Researcher: The target is 2-amino-4-hydroxy-6-hydroxymethyldihydropteridine pyrophosphokinase, a folate-pathway enzyme, from Spirochaetota. Its site is mostly loops, with parts of helices and strands.

The target sequence is: MEKVWLGLGSNKGDSSSILDSAIQELGGFLYELRRSGLWRSRARYYNDQQDFLNLAVSGFTNLTPRELLIQIHRIEANHGRDRSKEIKKGPRTLDIDILIYDQKIFAEPDLIIPHPGLAERKFALLPLLELDYELIHPGLGISLRELAACLPPQGIYPVNNNRYDWPYSE

The starting design, a 74-residue minibinder, is: MKEKFKELFKIIEEELKYLEKNGSSEESESLVKLYTLVKKALKKKGYDEEVGYLENIIKRLKDLIEEEEKKKKQ

Predicted complex (target, then binder):
Amino acid sequence: MEKVWLGLGSNKGDSSSILDSAIQELGGFLYELRRSGLWRSRARYYNDQQDFLNLAVSGFTNLTPRELLIQIHRIEANHGRDRSKEIKKGPRTLDIDILIYDQKIFAEPDLIIPHPGLAERKFALLPLLELDYELIHPGLGISLRELAACLPPQGIYPVNNNRYDWPYSE
Amino acid sequence: MKEKFKELFKIIEEELKYLEKNGSSEESESLVKLYTLVKKALKKKGYDEEVGYLENIIKRLKDLIEEEEKKKKQ
């Protein structure tokens, strides 16, 4: 079995409940599933009306990357969406990305692992660091801590009451 | 250029275009640090073409920083 890390995001509808439902469905085929806490991020475009909620999930699978992507698309569709009708750059009910699949590198036109945006996006890096502080980017050989420390502020915050100072958020 | 890096460099180019229009020296300085780190990792792995691309990106970011510093002093 291979260990995988997924990024989940939502900024349309009851985002917290949508993410909980998605995690429950992922538990149907990921073993030893673990999740991060919620993180809030600001959308870069002004046409979004609410912030994104993001989190990361880890687990083990016997699915190939292509088979995993098929299951991900099925879960996304279950949460209300004909992707052919959604506004591009607009609100999204549920997004699930494959961020890391074991130590493997995949480069097919519609399936690139590690996710190509991983090194530059705190909304993906910070939840992963919550799950595994020692995680290394498989393609670059650079720790996710070091990547996150290099990035400028991106408006990413833990969804906590007033208790947490995460040193990489801003 | 290796296929696995093409989408990454597309993302980098989009970010650079955004910074040329809307960015600050602080954002550009952070990305110089990031891409210098990535460049060193890729150089260690022998990705010479990709290193050359990143060197160009880093130079463009440094030029943006210098241009903004000149505007602030005027």
């Amino acid at each position: 079995m291979e260990k995988v890390w997924l990024g989940l995001g939502s900024n349309k509808g009851d985002s917290s409940s949508i993410l909980d439902s998605a995690i429950q469905e992922l538990g149907g085929f990921l073993y030893e599933l673990r999740r991060s806490g919620l993180w809030r991020s600001r959308a870069r475009y002004y046409n979004d009306q609410q912030d994104f909620l993001n989190l990361a999930v880890s687990g083990f699978t016997n699915l190939t990357p292509r088979e995993l992507l098929i299951q991900i698309h099925r879960i996304e569709a279950n949460h209300g969406r004909d992707r052919s009708k959604e506004i591009k750059k607009g609100p999204r009910t549920l997004d699930i990305d494959i961020l890391i699949y074991d130590q493997k590198i995949f480069a097919e036109p519609d399936l690139i692992i590690p996710h190509p945006g991983l090194a530059e996006r705190k909304f993906a890096l910070l939840p992963l660091l919550e799950l595994d502080y020692e995680l290394i980017h498989p393609g670059l050989g650079i720790s996710l801590r070091e990547l996150a420390a290099c990035l400028p502020p991106q408006g990413i915050y833990p969804v906590n009451n007033n208790r947490y100072d995460w040193p990489y958020s801003e | 250029m290796k296929e696995k890096f093409k989408e990454l460099f597309k993302i980098i180019e989009e970010e650079l275009k955004y910074l040329e229009k809307n960015g600050s020296s602080e954002e550009s300085e952070s990305l110089v640090k990031l891409y210098t780190l990535v460049k060193k990792a890729l150089k260690k792995k022998g990705y010479d073409e990709e290193v050359g691309y990143l060197e160009n990106i880093i130079k463009r970011l440094k030029d943006l920083i210098e241009e903004e510093e000149k505007k602030k002093k005027q």

Modeller: The binder meets this site with helices 1 and 2. All structures and outcomes here are predicted, and none is measured. Each step is compared with the baseline, the best design so far.

Researcher: Does L34H with V38I, both in helix 2, reduce predicted binding?

Modeller: No, it greatly increases it, and this becomes the baseline. Binder Leu34 only packed on target Cys150. His34 hydrogen-bonds to the target's Glu120 and Ala119 backbone while lying against Leu147, Cys150 and Leu151. Binder Ile38 keeps valine's contact with target Leu140 and adds Leu147, while binder Leu8 and Ile11 now reach Glu120. Histidine plausibly suits a spot both polar and greasy, though the substitutions share the credit.

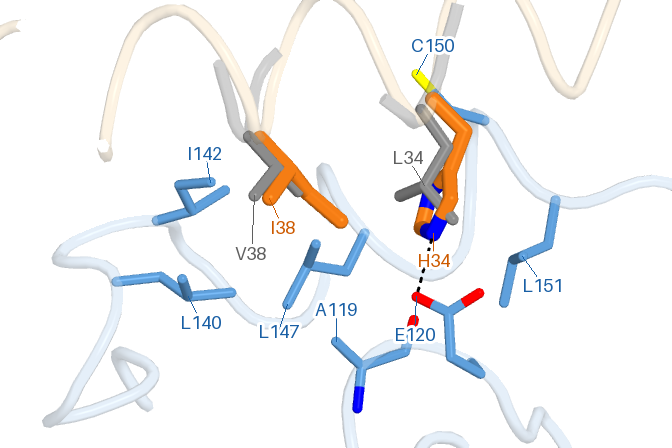
L34H and V38I near target Ala119, Glu120, Leu140, Leu147 and Cys150, with old side chains gray, new ones orange and target residues blue. In every panel, a dashed line is a polar contact in that particular model; the description keeps to bonds found in a majority of the models.

Researcher: Claim: L8N in helix 1, with S30D and L37A in helix 2, is predicted to beat the baseline. Agree or disagree?

Modeller: Disagree; predicted binding is far worse, with no reliable placement. Binder Leu8 rested on target Glu120, Ser30 on Pro152, and Leu37 on Ile142 and Glu146. Removing two leucines may cost too much nonpolar surface.

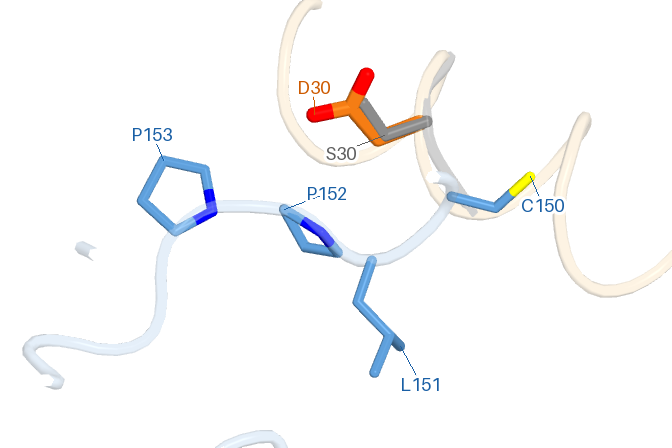
S30D laid onto the earlier pose, near target Cys150, Leu151 and Pro152.

Researcher: Is K4A in helix 1 with Y35D in helix 2 predicted to be better, worse or the same?

Modeller: Much worse, and the binder's position becomes uncertain. Its Lys4 touched target Ile105, and its Tyr35 both packed against and hydrogen-bonded to target Glu120. Aspartate would replace that ring with a negative charge near a glutamate, a plausible cause.

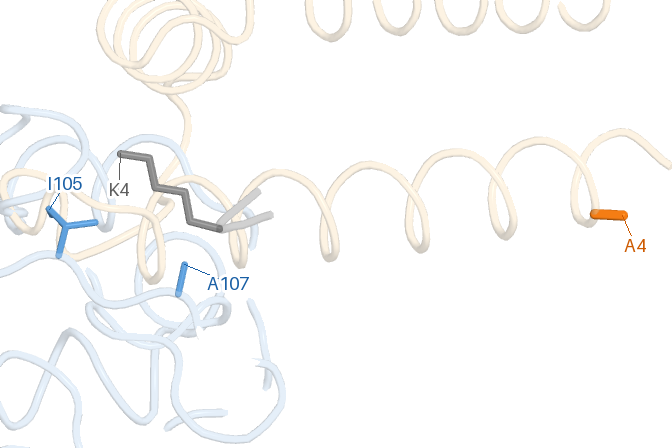
K4A laid onto the earlier pose, near target Ile105 and Ala107.

Researcher: Is predicted binding enhanced by H34V with D48E?

Modeller: No, sharply diminished. Binder Val34 still touches target Cys150 and Leu151 but cannot make histidine's hydrogen bonds. The binder also loses its Leu8 and Ile11 contacts with target Glu120, and both positions 34 and 38 let go of Leu147. Position 48, in helix 3, has no steady contact either way, so H34V is the likelier cause.

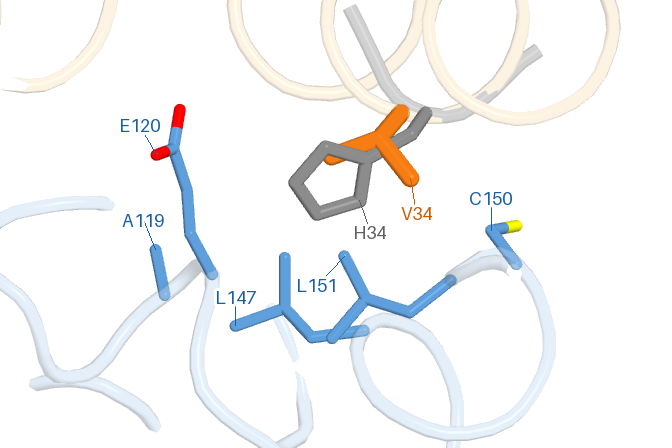
H34V near target Ala119, Glu120, Leu147, Cys150 and Leu151.

Researcher: Hypothetically, would L8I and I11V in helix 1, with S25L in helix 2, make predicted binding worse or better?

Modeller: Neither, so the baseline stays. Binder position 8 moves from target Glu120 to Pro116, while binder Ile12 picks up Glu120. Val11 keeps isoleucine's contacts with target Pro116 and Glu120 and adds Gly117. Binder Lys45 leaves target Leu140, and position 25 makes no lasting contact before or after. Similar nonpolar side chains seem able to cover for one another here.

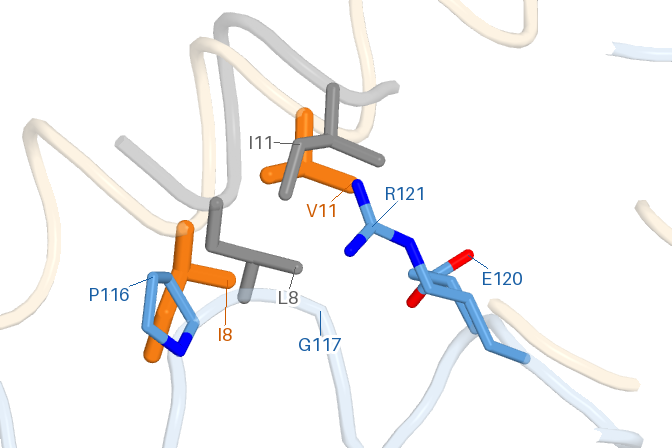
I11V and L8I near target Pro116, Gly117 and Glu120.

Researcher: What is the expected binding outcome of H34F with I38E?

Modeller: Probably greatly diminished binding, in a different pose. Binder Phe34 leaves histidine's site for target Pro158, Tyr164 and Trp166, and Glu38 hydrogen-bonds to target Tyr168. The original site likely disfavors losing histidine's hydrogen bonds while gaining a charge beside target Leu140 and Leu147.

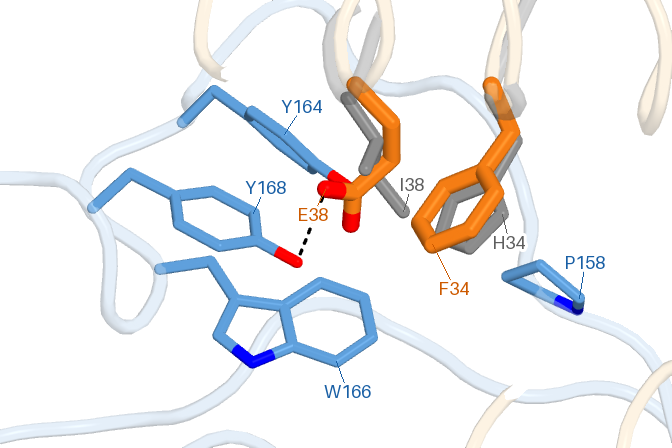
H34F and I38E, with the old binder laid onto the new pose, near target Pro158, Tyr164, Trp166 and Tyr168.

Researcher: Does E15S in helix 1, with L31E and I38M in helix 2, reduce predicted binding?

Modeller: Yes, severely. Binder Ser15 gives up glutamate's salt bridge with target Arg44. Position 31, formerly against target Pro152, now puts a negative charge near target Glu120. Binder Met38 keeps target Leu140 but misses Leu147. Any of these could contribute.

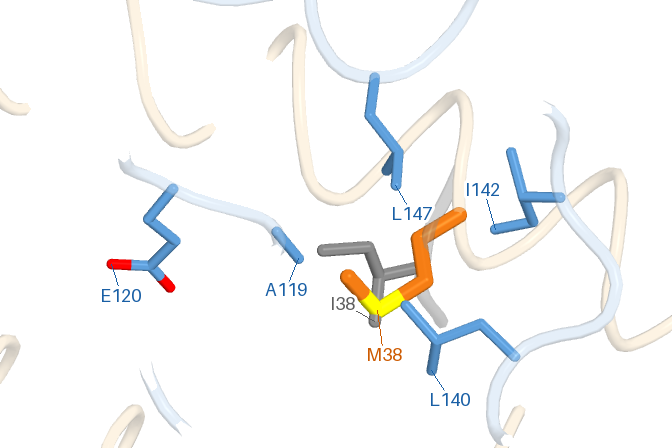
I38M near target Leu140, Ile142 and Leu147.

Researcher: Claim: K4W with L37E is a better predicted binder than the baseline. Agree or disagree?

Modeller: Disagree; it is predicted to bind far worse, and docks differently. Binder position 4 trades target Ile105 for Tyr133, Trp166 and Tyr168, while Glu37 only grazes target Asn160. Where leucine lay on target Ile142 and Glu146, glutamate would probably meet an unfavorable mix of nonpolar surface and like charge.

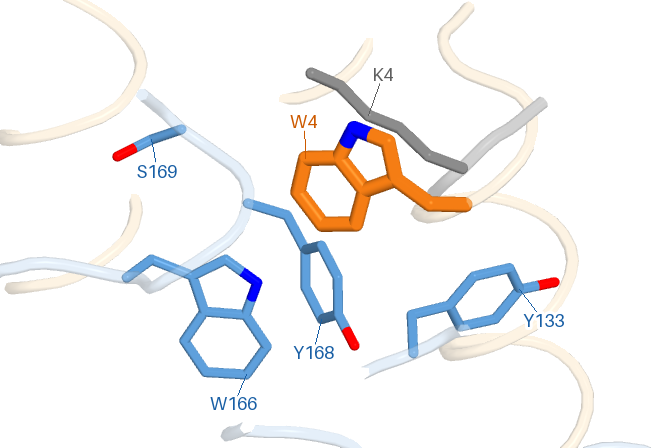
K4W, with the old binder laid onto the new pose, near target Tyr133, Trp166 and Tyr168.

Researcher: Are E15K in helix 1 and L37F and A41I in helix 2 together predicted to be better, worse or the same?

Modeller: Far worse, with no trustworthy pose. Binder Lys15 reverses the charge that paired with target Arg44. Binder Leu37 and Ala41 both touched target Ile142, so enlarging both may crowd it.

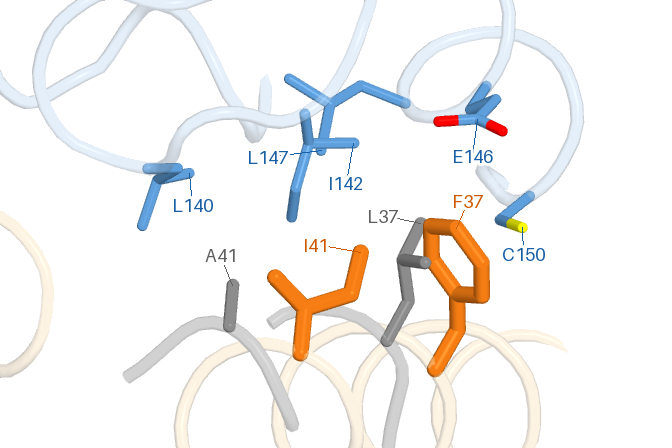
L37F and A41I near target Leu140, Ile142 and Glu146.

Researcher: Is predicted binding enhanced by E3K, I11D and Y18Q, all in helix 1?

Modeller: No, greatly diminished, and the pose shifts. Binder Asp11 forms a salt bridge with target Arg121 in place of isoleucine's packing on Pro116 and Glu120. Binder position 18 leaves target Arg44, position 3 loses its faint touch on Ala107, and Lys4 and Glu7 slip off Ile105 and Pro116. The new charge pair apparently cannot repay the lost packing.

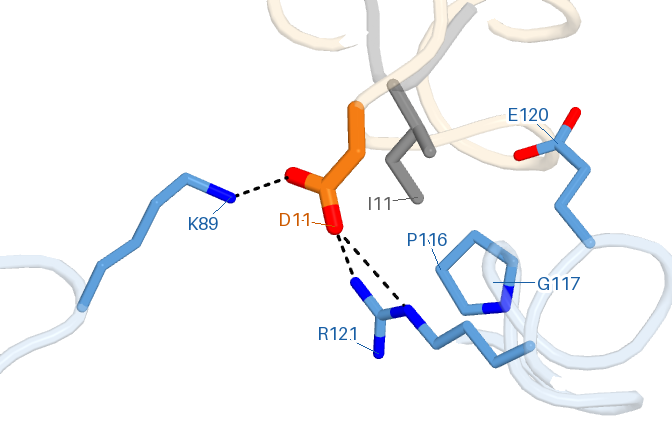
I11D near target Pro116, Glu120 and Arg121.

Researcher: Hypothetically, would L8Y, Y35E and L37I make predicted binding worse or better?

Modeller: Much worse, and no convincing pose emerges. Binder Leu8 and Tyr35 both lay against target Glu120, and Leu37 against Ile142 and Glu146. An acid at position 35 again suggests repulsion, though a bulkier Tyr8 or a differently branched Ile37 may also fit poorly.

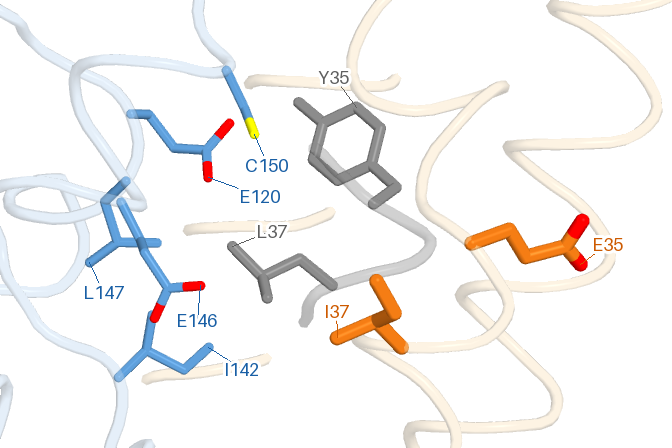
L37I and Y35E laid onto the earlier pose, near target Glu120, Ile142 and Glu146.

Researcher: What is the expected binding outcome of E7P with L8N, in helix 1?

Modeller: Probably much weaker binding. Binder Pro7 loses glutamate's contacts with target Ile112 and Pro116, Asn8 moves from Glu120 to Pro116, and Lys4 leaves Ile105. Binder Phe5 newly meets target His137, Gly139 and Leu140, without rescuing the design. Proline lacks a backbone hydrogen-bond donor and may distort the helix.

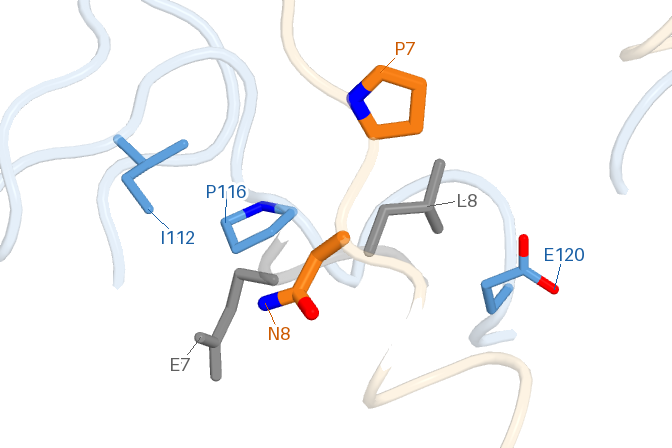
L8N and E7P near target Ile112, Pro116 and Glu120.

Researcher: Does H34F with L42M, both in helix 2, reduce predicted binding?

Modeller: Yes, by a wide margin. Binder Phe34 sits among histidine's target neighbors but makes no hydrogen bonds, while Met42 touches target Leu140 as leucine did. Binder Glu14 gains a salt bridge with target Lys89 and Leu37 reaches Cys150, but Ile11, Glu27 and Ile38 lose Glu120, Pro152 and Leu147, respectively. Filling histidine's space seems insufficient without its polar bonds.

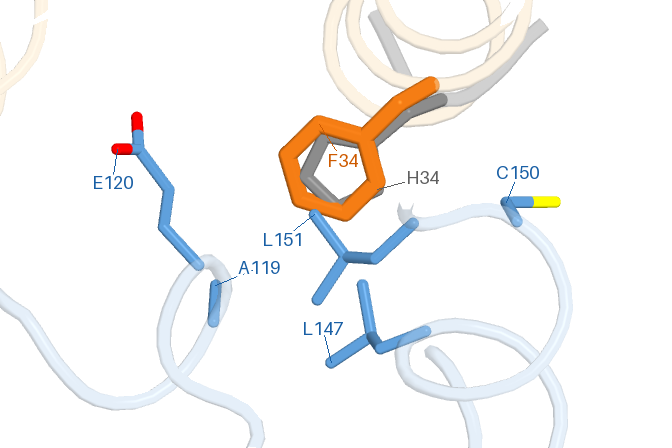
H34F near target Ala119, Glu120, Leu147, Cys150 and Leu151.

Researcher: Claim: K4A, L31Y and Y53R together give a better predicted binder than the baseline. Agree or disagree?

Modeller: Agree, it is predicted to bind better and becomes the baseline. Binder Tyr31 keeps leucine's contact with target Pro152 and adds Leu151, plausibly through its broad ring. Binder Ala4 just brushes target Ala107, Ile112 and Pro116, while Met1 takes over Ile105. Binder Glu14 pairs with target Lys88 and Lys89. Position 53, in helix 3, has no steady contact either way. No substitution earns sole credit, but tolerance of K4A here points to Y35D as the trouble in their earlier pairing.

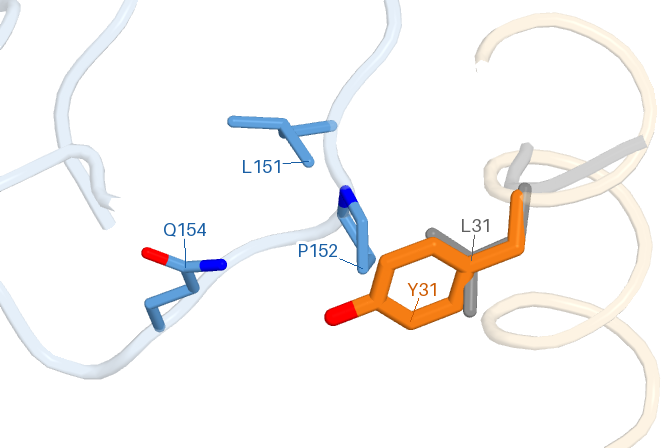
L31Y near target Leu151, Pro152 and Gln154.

Researcher: Is M1R in the opening loop, with E3A and L37N, predicted to be better, worse or the same?

Modeller: Worse, with a different pose. Binder position 1 loses target Ile105, and position 3 loses Ala107 and Pro109. Asn37 abandons target Ile142 and Glu146 and only skims Trp166. Polar side chains likely make poor replacements for methionine and leucine at these packing sites.

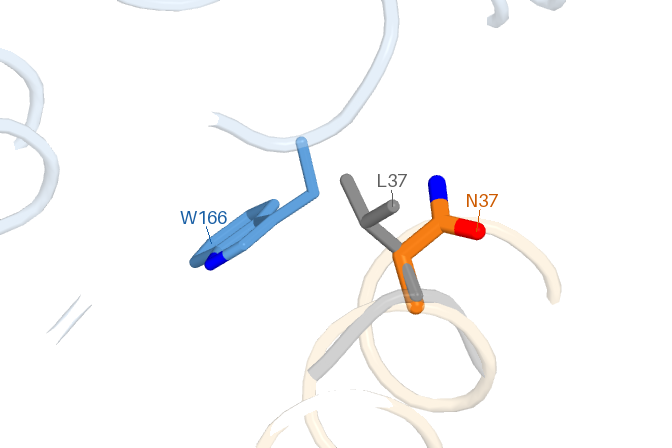
L37N, with the old binder laid onto the new pose, near target Trp166.

Researcher: Which design is best overall?

Modeller: The one carrying K4A, L31Y, L34H, V38I and Y53R. It is predicted to bind far better than the start, with a confidently modelled interface.

Its sequence is: MKEAFKELFKIIEEELKYLEKNGSSEESESYVKHYTLIKKALKKKGYDEEVGRLENIIKRLKDLIEEEEKKKKQ

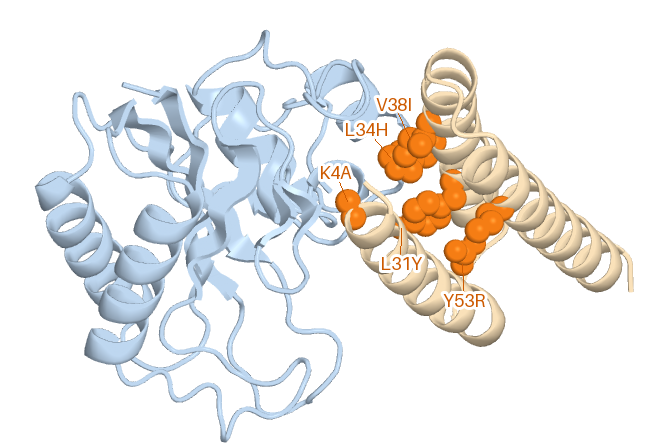
The whole final complex, target pale blue and binder pale orange, with side chains that differ from the start as orange spheres.

Researcher: What does this target want from a binder?

Modeller: The predictions favor hydrogen bonds to target Glu120 from binder His34 and Tyr35, with the histidine also bonding to the Ala119 backbone. Around them, they favor binder Leu37, Ile38, Ala41 and Leu42 across target Leu140, Ile142 and Leu147, and Tyr31 against Leu151 and Pro152. Binder positions 8 and 11 suit aliphatic side chains near target Pro116 and Glu120, with some freedom of shape. At the edge, binder Glu14 and Glu15 complement target Lys88, Lys89 and Arg44.

They disfavor purely nonpolar residues at binder position 34, acids at 11, 31, 35, 37 or 38, and proline within helix 1. Every variant replacing Leu37 also fares worse. Since substitutions always come in groups, these preferences for individual positions remain inferences.